Client: The target is UPF0738 protein BpOF4_01860: MKKLNVLEITKNSEGYAAACEHTFTQDEIKGIKAGERMLVDSDGLALIYIIEDDEQFYYVSFGQNTWPMLDEAYKTETPLILEFDSNHTLELVQLHAELDFLLENIEGNSNYGEELETAVCEVFKKTV

The starting nanobody, numbered sequentially along its chain, is: QVQLQESGGGLVQPGGSLRLSCAASGRTFGVSKMSWFRQAPGKEREFVAVAFVLNGSTFYADSVQGRFTVSRDDAKNTVYLQMNSLKPEDTAVYYCAIRIRIAPRRSELYWGQGTQVTVSA

Folding the sequences together gives this model.
Amino acid sequence: MKKLNVLEITKNSEGYAAACEHTFTQDEIKGIKAGERMLVDSDGLALIYIIEDDEQFYYVSFGQNTWPMLDEAYKTETPLILEFDSNHTLELVQLHAELDFLLENIEGNSNYGEELETAVCEVFKKTV
Amino acid sequence: QVQLQESGGGLVQPGGSLRLSCAASGRTFGVSKMSWFRQAPGKEREFVAVAFVLNGSTFYADSVQGRFTVSRDDAKNTVYLQMNSLKPEDTAVYYCAIRIRIAPRRSELYWGQGTQVTVSA
Repeated sequence: MKKLNVLEITKNSEGYAAACEHTFTQDEIKGIKAGERMLVDSDGLALIYIIEDDEQFYYVSFGQNTWPMLDEAYKTETPLILEFDSNHTLELVQLHAELDFLLENIEGNSNYGEELETAVCEVFKKTV
Repeated sequence: QVQLQESGGGLVQPGGSLRLSCAASGRTFGVSKMSWFRQAPGKEREFVAVAFVLNGSTFYADSVQGRFTVSRDDAKNTVYLQMNSLKPEDTAVYYCAIRIRIAPRRSELYWGQGTQVTVSA
């Protein structure tokens, strides 16, 4: 499975930290970079951030339960940090620009499906 | 290149008011958000307020909600922060920040130099 589910987002002194499930080794984590691109998972009602290594892409999935804190990071211009463990983190660069893009394109767009559009607008509505 | 110039800081008594301005010059095409942050001595920089250019919506930190108002003058490329009912805990250097789209699906956040606000009896 190339998908990593975000379990929670918490605010700390360095920004917003996203804890995720993963099976990477320490050496594998060293090769992972931010992909600087987001997608929509309409069926899963999730927003996806792409990370990558030299071999493949991995999908970091932000489910609906994480959207309130994701919106807060977005509105406050605060970095979102993916935490693999206490010693290994990855800043999700360009996340704010990608959220700008997705939120602008989801509203009124039937290609994303009504359920996704409704859910996104309910949480992020004051920014779009 | 973008240059941000804050002004309007100063010393004020508790309960007083100040209005901060931030004028943007240079490459100001493509601004998406205009924000205010503050940093008190020995503390992390914290979010205060944001104005979204596209839809005009605003958002505030809980600590300033109802006392501070962010606004924009697009003709002057200027964002303002009206600060009312000031408290000693509002004492900080206030920074303006502007997010500018520099390419399709890429943007950058630019920061001003800051202006000091001091609230003391």

Consultant: All structures and changes in binding here are computed, not measured.

Client: How would binding shift if the binder took on F59T?

Consultant: It would likely weaken. In CDR2, F59 rests against target K75, which threonine hardly reaches. A broad ring probably covers lysine's hydrocarbon stem better. F59 stays.

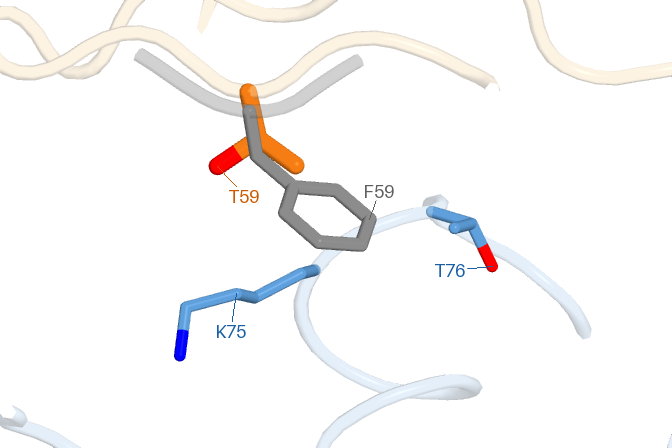
F59T near target K75 and T76, with the old side chain gray, the new one orange and target residues blue. The close-ups each come from a single predicted structure, whose polar contacts are dashed; the text follows the consensus of the predictions, so the two can differ.

Client: How would you categorise S32F?

Consultant: As affinity-reducing, by prediction. In CDR1, S32 only grazes target D100. Phenylalanine presses against it, while binder L54 loses contact with target E104. The ring may crowd the acid without compensating its charge. Serine stays.

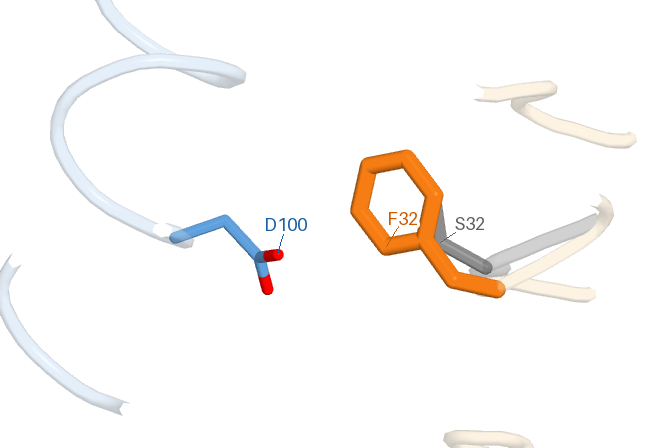
S32F beside target D100.

Client: Is R106H bad news for binding?

Consultant: No, the predicted effect is neutral. This CDR3 position loses its salt bridge to target E36 but still touches target Q94, so the bridge appears dispensable. With nothing gained, R106 stays.

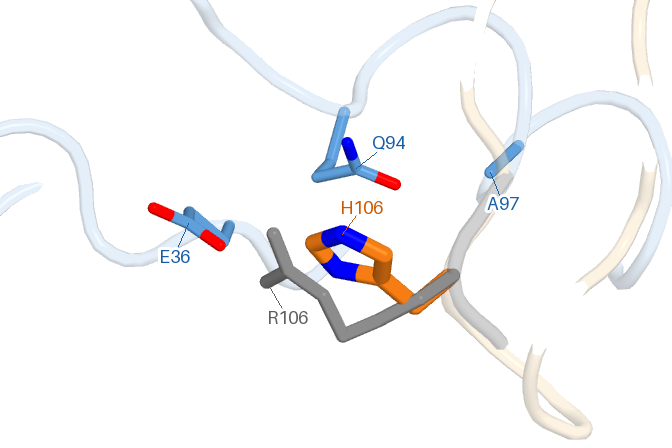
R106H with target E36, Q94 and A97.

Client: What would K33Y do to binding?

Consultant: It would likely weaken it sharply. In CDR1, K33 forms a salt bridge with target E77 and lies against target Y74, hydrogen-bonding to its backbone. The tyrosine variant cannot be placed reliably on the target. Losing the charge and adding a rigid ring could both matter, and the swap is dropped.

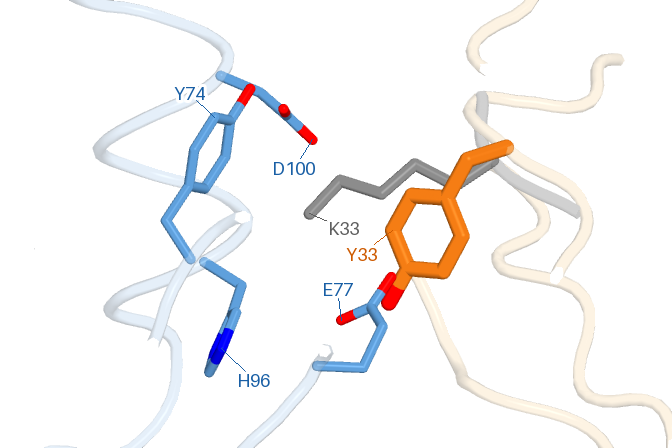
K33Y laid onto the earlier design's pose, with target Y74, E77, H96 and D100.

Client: Which category does S57Y fall into?

Consultant: It is predicted to enhance affinity. Serine at this CDR2 position just brushes target T127, whereas tyrosine settles against target K126. The added surface probably helps, even though binder L54 loses touch with target E104. S57Y enters the working design.

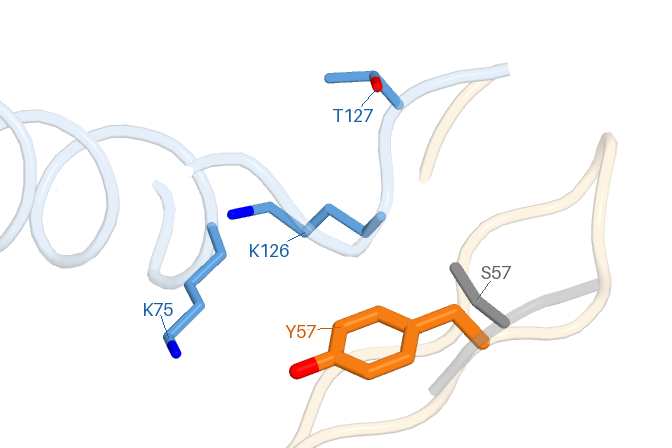
S57Y with target K75, K126 and T127.

Client: Is K33R/S107F bad news?

Consultant: No, predicted binding is about the same. R33 keeps the bonds to target Y74 and E77. In CDR3, F107 trades serine's backbone hydrogen bond to target Q94 for contact with target H96 and A97. Other contacts rearrange: binder R99, for instance, gains a salt bridge to target D100 but loses touch with H96. Gains and losses may cancel, and neither swap is kept.

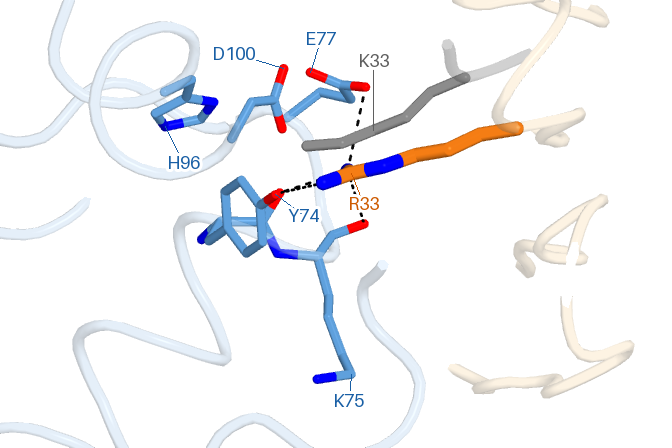
K33R with target Y74, K75, E77, H96 and D100.

Client: How would binding respond to F52T?

Consultant: It would likely weaken. The CDR2 ring lies against target Y74 and K75, and threonine holds no lasting contact. Binder Y57 now touches K75 and L54 regains target E104, but these apparently cannot replace the ring. F52 stays.

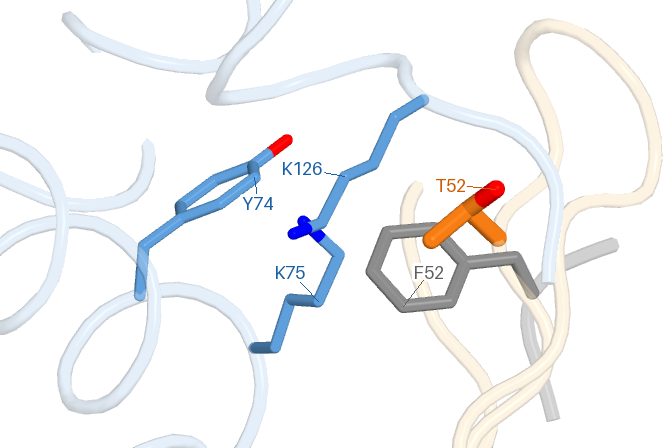
F52T with target Y74, K75 and K126.

Client: How would you classify R99I?

Consultant: As strongly affinity-reducing in the prediction. In CDR3, R99 forms a salt bridge with target E77 and leans on target H96. With isoleucine, no dependable binding arrangement emerges, plausibly because a short, branched hydrocarbon offers neither the reach nor the charge. R99 stays.

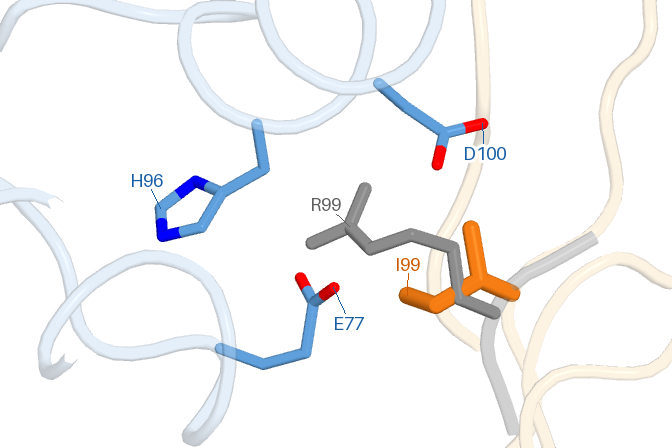
R99I with target E77, H96 and D100.

Client: Is K33R on its own bad news?

Consultant: No, good news: predicted binding rises. Arginine gives up lysine's contacts with target Y74, but forms salt bridges to both target E77 and D100. Its broad charged tip seems suited to spanning the two acids. K33R joins the working design, and the result suggests that S107F offset its benefit earlier.

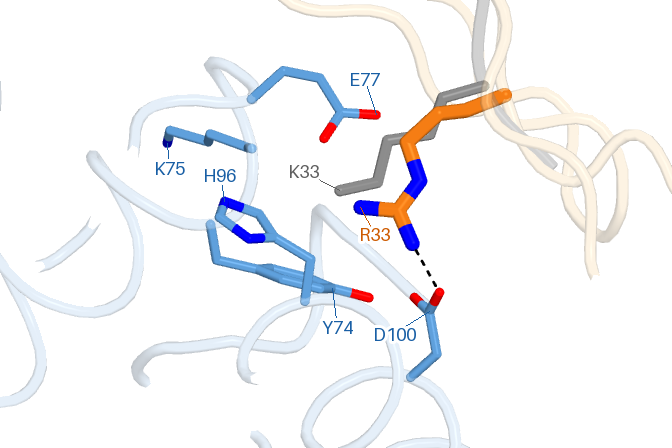
K33R with target Y74, K75, E77, H96 and D100.

Client: How would binding shift with F52M?

Consultant: It would likely fall a long way. F52 now touches target Y74, K75 and T127, and methionine keeps only Y74, although binder R33 and L54 each gain a contact. Together with F52T, this suggests that the flat ring matters, though the contacts don't explain why methionine costs more. F52 stays.

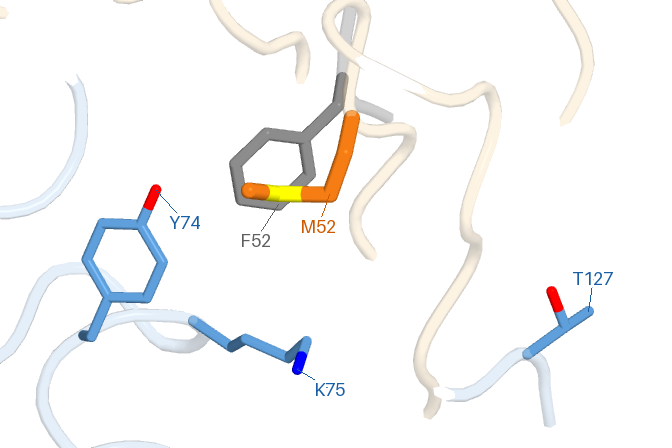
F52M with target Y74, K75 and T127.

Client: What category fits S32Y?

Consultant: Strongly affinity-reducing, as modelled. Tyrosine rests on target D100 and hydrogen-bonds to it, where serine scarcely made contact. But binder F52 loses its hold on target Y74 and K75. Both rings tried at 32 lower predicted binding, perhaps because rigid bulk here disturbs the fit nearby. The swap is dropped.

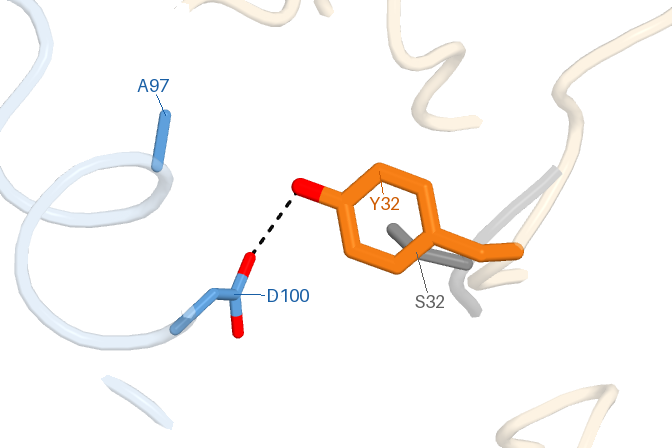
S32Y with target A97 and D100.

Client: Is S32R/N55D bad news for binding?

Consultant: No, binding is expected to rise. R32 forms salt bridges with target D100 and E104. In CDR2, D55 loses asparagine's hydrogen bond to the backbone of target V128 and has no stable partner, while binder Y57 gains a hydrogen bond to target K75. A flexible, positive side chain beside two acids is a plausible explanation, but neither swap is tested alone. Both enter the working design.

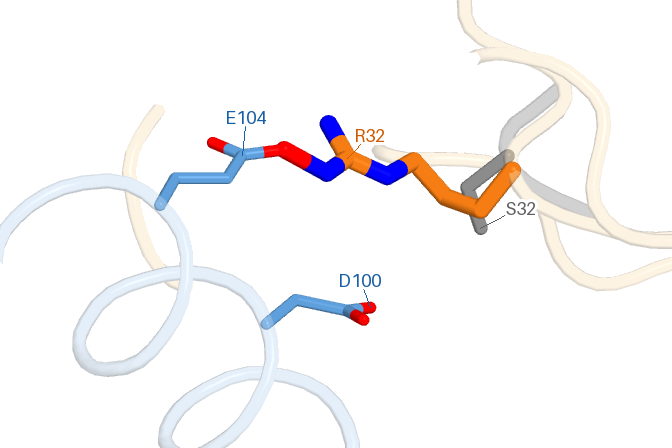
S32R with target D100 and E104.

Client: What happens to binding with R33K?

Consultant: It would likely weaken. Lysine keeps the salt bridge to target E77 and bonds to the backbone of target Y74, but loses D100. Binder R32 also sits less closely against D100. Binder R101 picks up salt bridges to target D100 and E104, apparently without making up the difference. R33 stays.

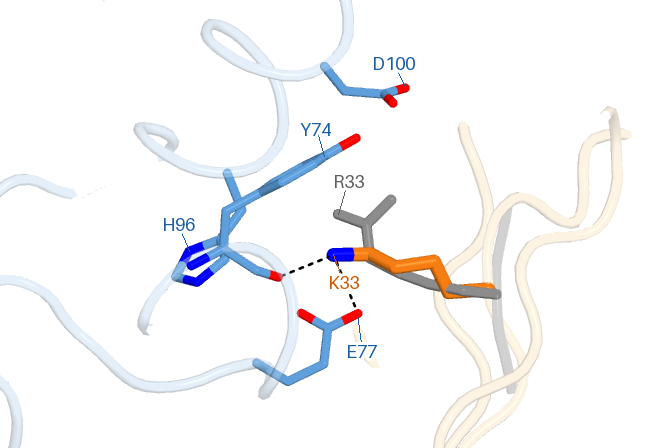
R33K with target Y74, E77, H96 and D100.

Client: How would you categorise R33K/Y57S?

Consultant: As affinity-reducing, by prediction. The changes around binder position 33 repeat those of the previous step. S57 also gives up tyrosine's hydrogen bond and close contact with target K75, and only skims target K126. Since R33K alone already lowers predicted binding, serine's share is unclear. R33 and Y57 stay.

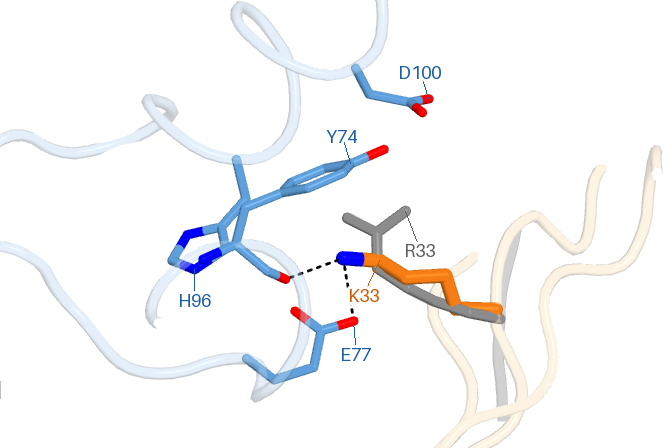
R33K with target Y74, E77, H96 and D100.

Client: Is Y57Q/R105S bad news?

Consultant: Yes, predicted binding suffers badly. Q57 leaves target K75 for K125, K126 and the backbone of F124. In CDR3, R105 forms a salt bridge with target E98, hydrogen-bonds to the backbone of target M38, and touches target R37 and F101. Serine manages only a hydrogen bond to E98 and contact with F101. Either swap could drive the loss, and neither is kept.

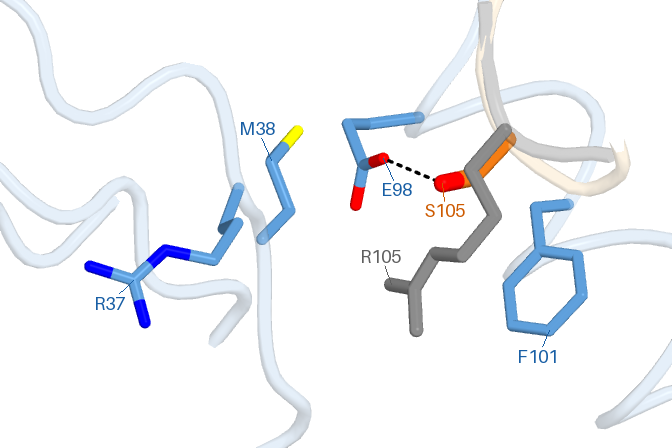
R105S with target R37, M38, E98 and F101.

Client: How would binding shift with L109H?

Consultant: It would likely weaken greatly. In CDR3, L109 sits against target E77, and the histidine variant yields no trustworthy model of the complex. Leucine may shield the salt bridges to E77 or support the loop, but its contact alone doesn't explain so large an effect. L109 stays.

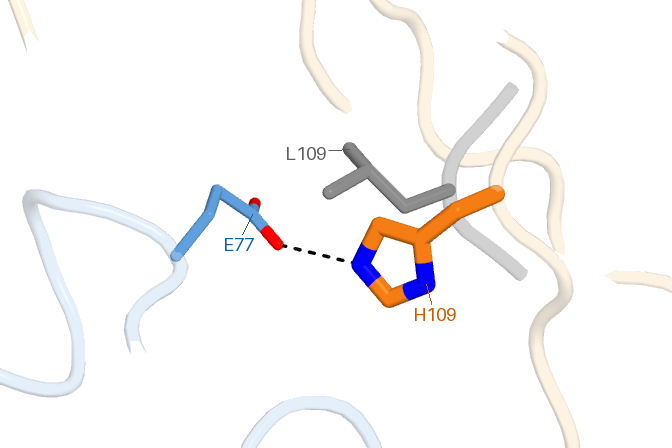
L109H beside target E77.

Client: And how would you classify R105E?

Consultant: It is predicted to reduce affinity. Glutamate turns an apparent repulsion with target R37 into a salt bridge and still touches target F101. However, it now faces the like charge of target E98 and loses the bond to the M38 backbone. Those partners seem to outweigh R37, so R105 stays.

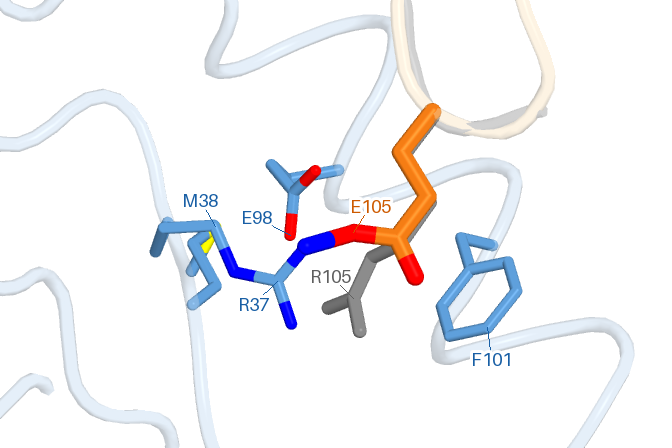
R105E with target R37, M38, E98 and F101.

Client: Which design comes out best overall?

Consultant: The working design with S32R/K33R/N55D/S57Y. It has a confidently modelled interface and is predicted to bind far better than the start: QVQLQESGGGLVQPGGSLRLSCAASGRTFGVRRMSWFRQAPGKEREFVAVAFVLDGYTFYADSVQGRFTVSRDDAKNTVYLQMNSLKPEDTAVYYCAIRIRIAPRRSELYWGQGTQVTVSA

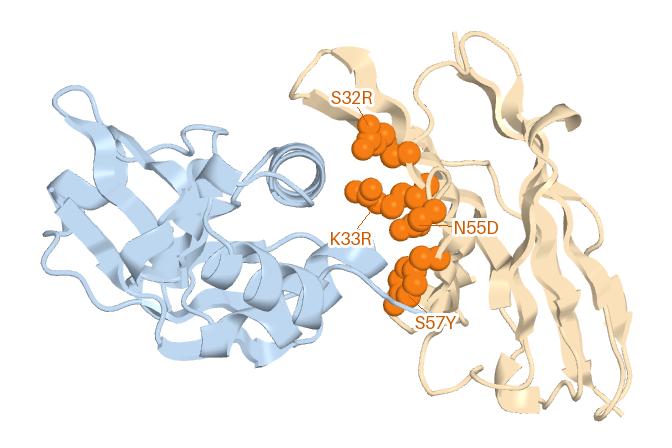
The final complex, with the target pale blue, the binder pale orange and side chains that differ from the start as orange spheres.

Client: What does this target want from a binder?

Consultant: The predictions favor long, positive side chains facing its acids. That means binder R33 spanning target E77 and D100, R99 at E77, and R105 at E98. R32 beside D100 and E104 fits this pattern, though its benefit is seen only together with N55D. They also favor aromatic rings at binder 52, 57 and 59 around target Y74 and K75, and leucine at 109 beside E77. Binder 106 looks more tolerant, accepting histidine.

They argue against rings at binder 32, tyrosine at 33, isoleucine at 99, histidine at 109, reversing the charge at 105, and giving up the ring at 52 or 59. A new hydrogen bond or salt bridge is not enough to raise predicted binding when it comes at the cost of more useful contacts.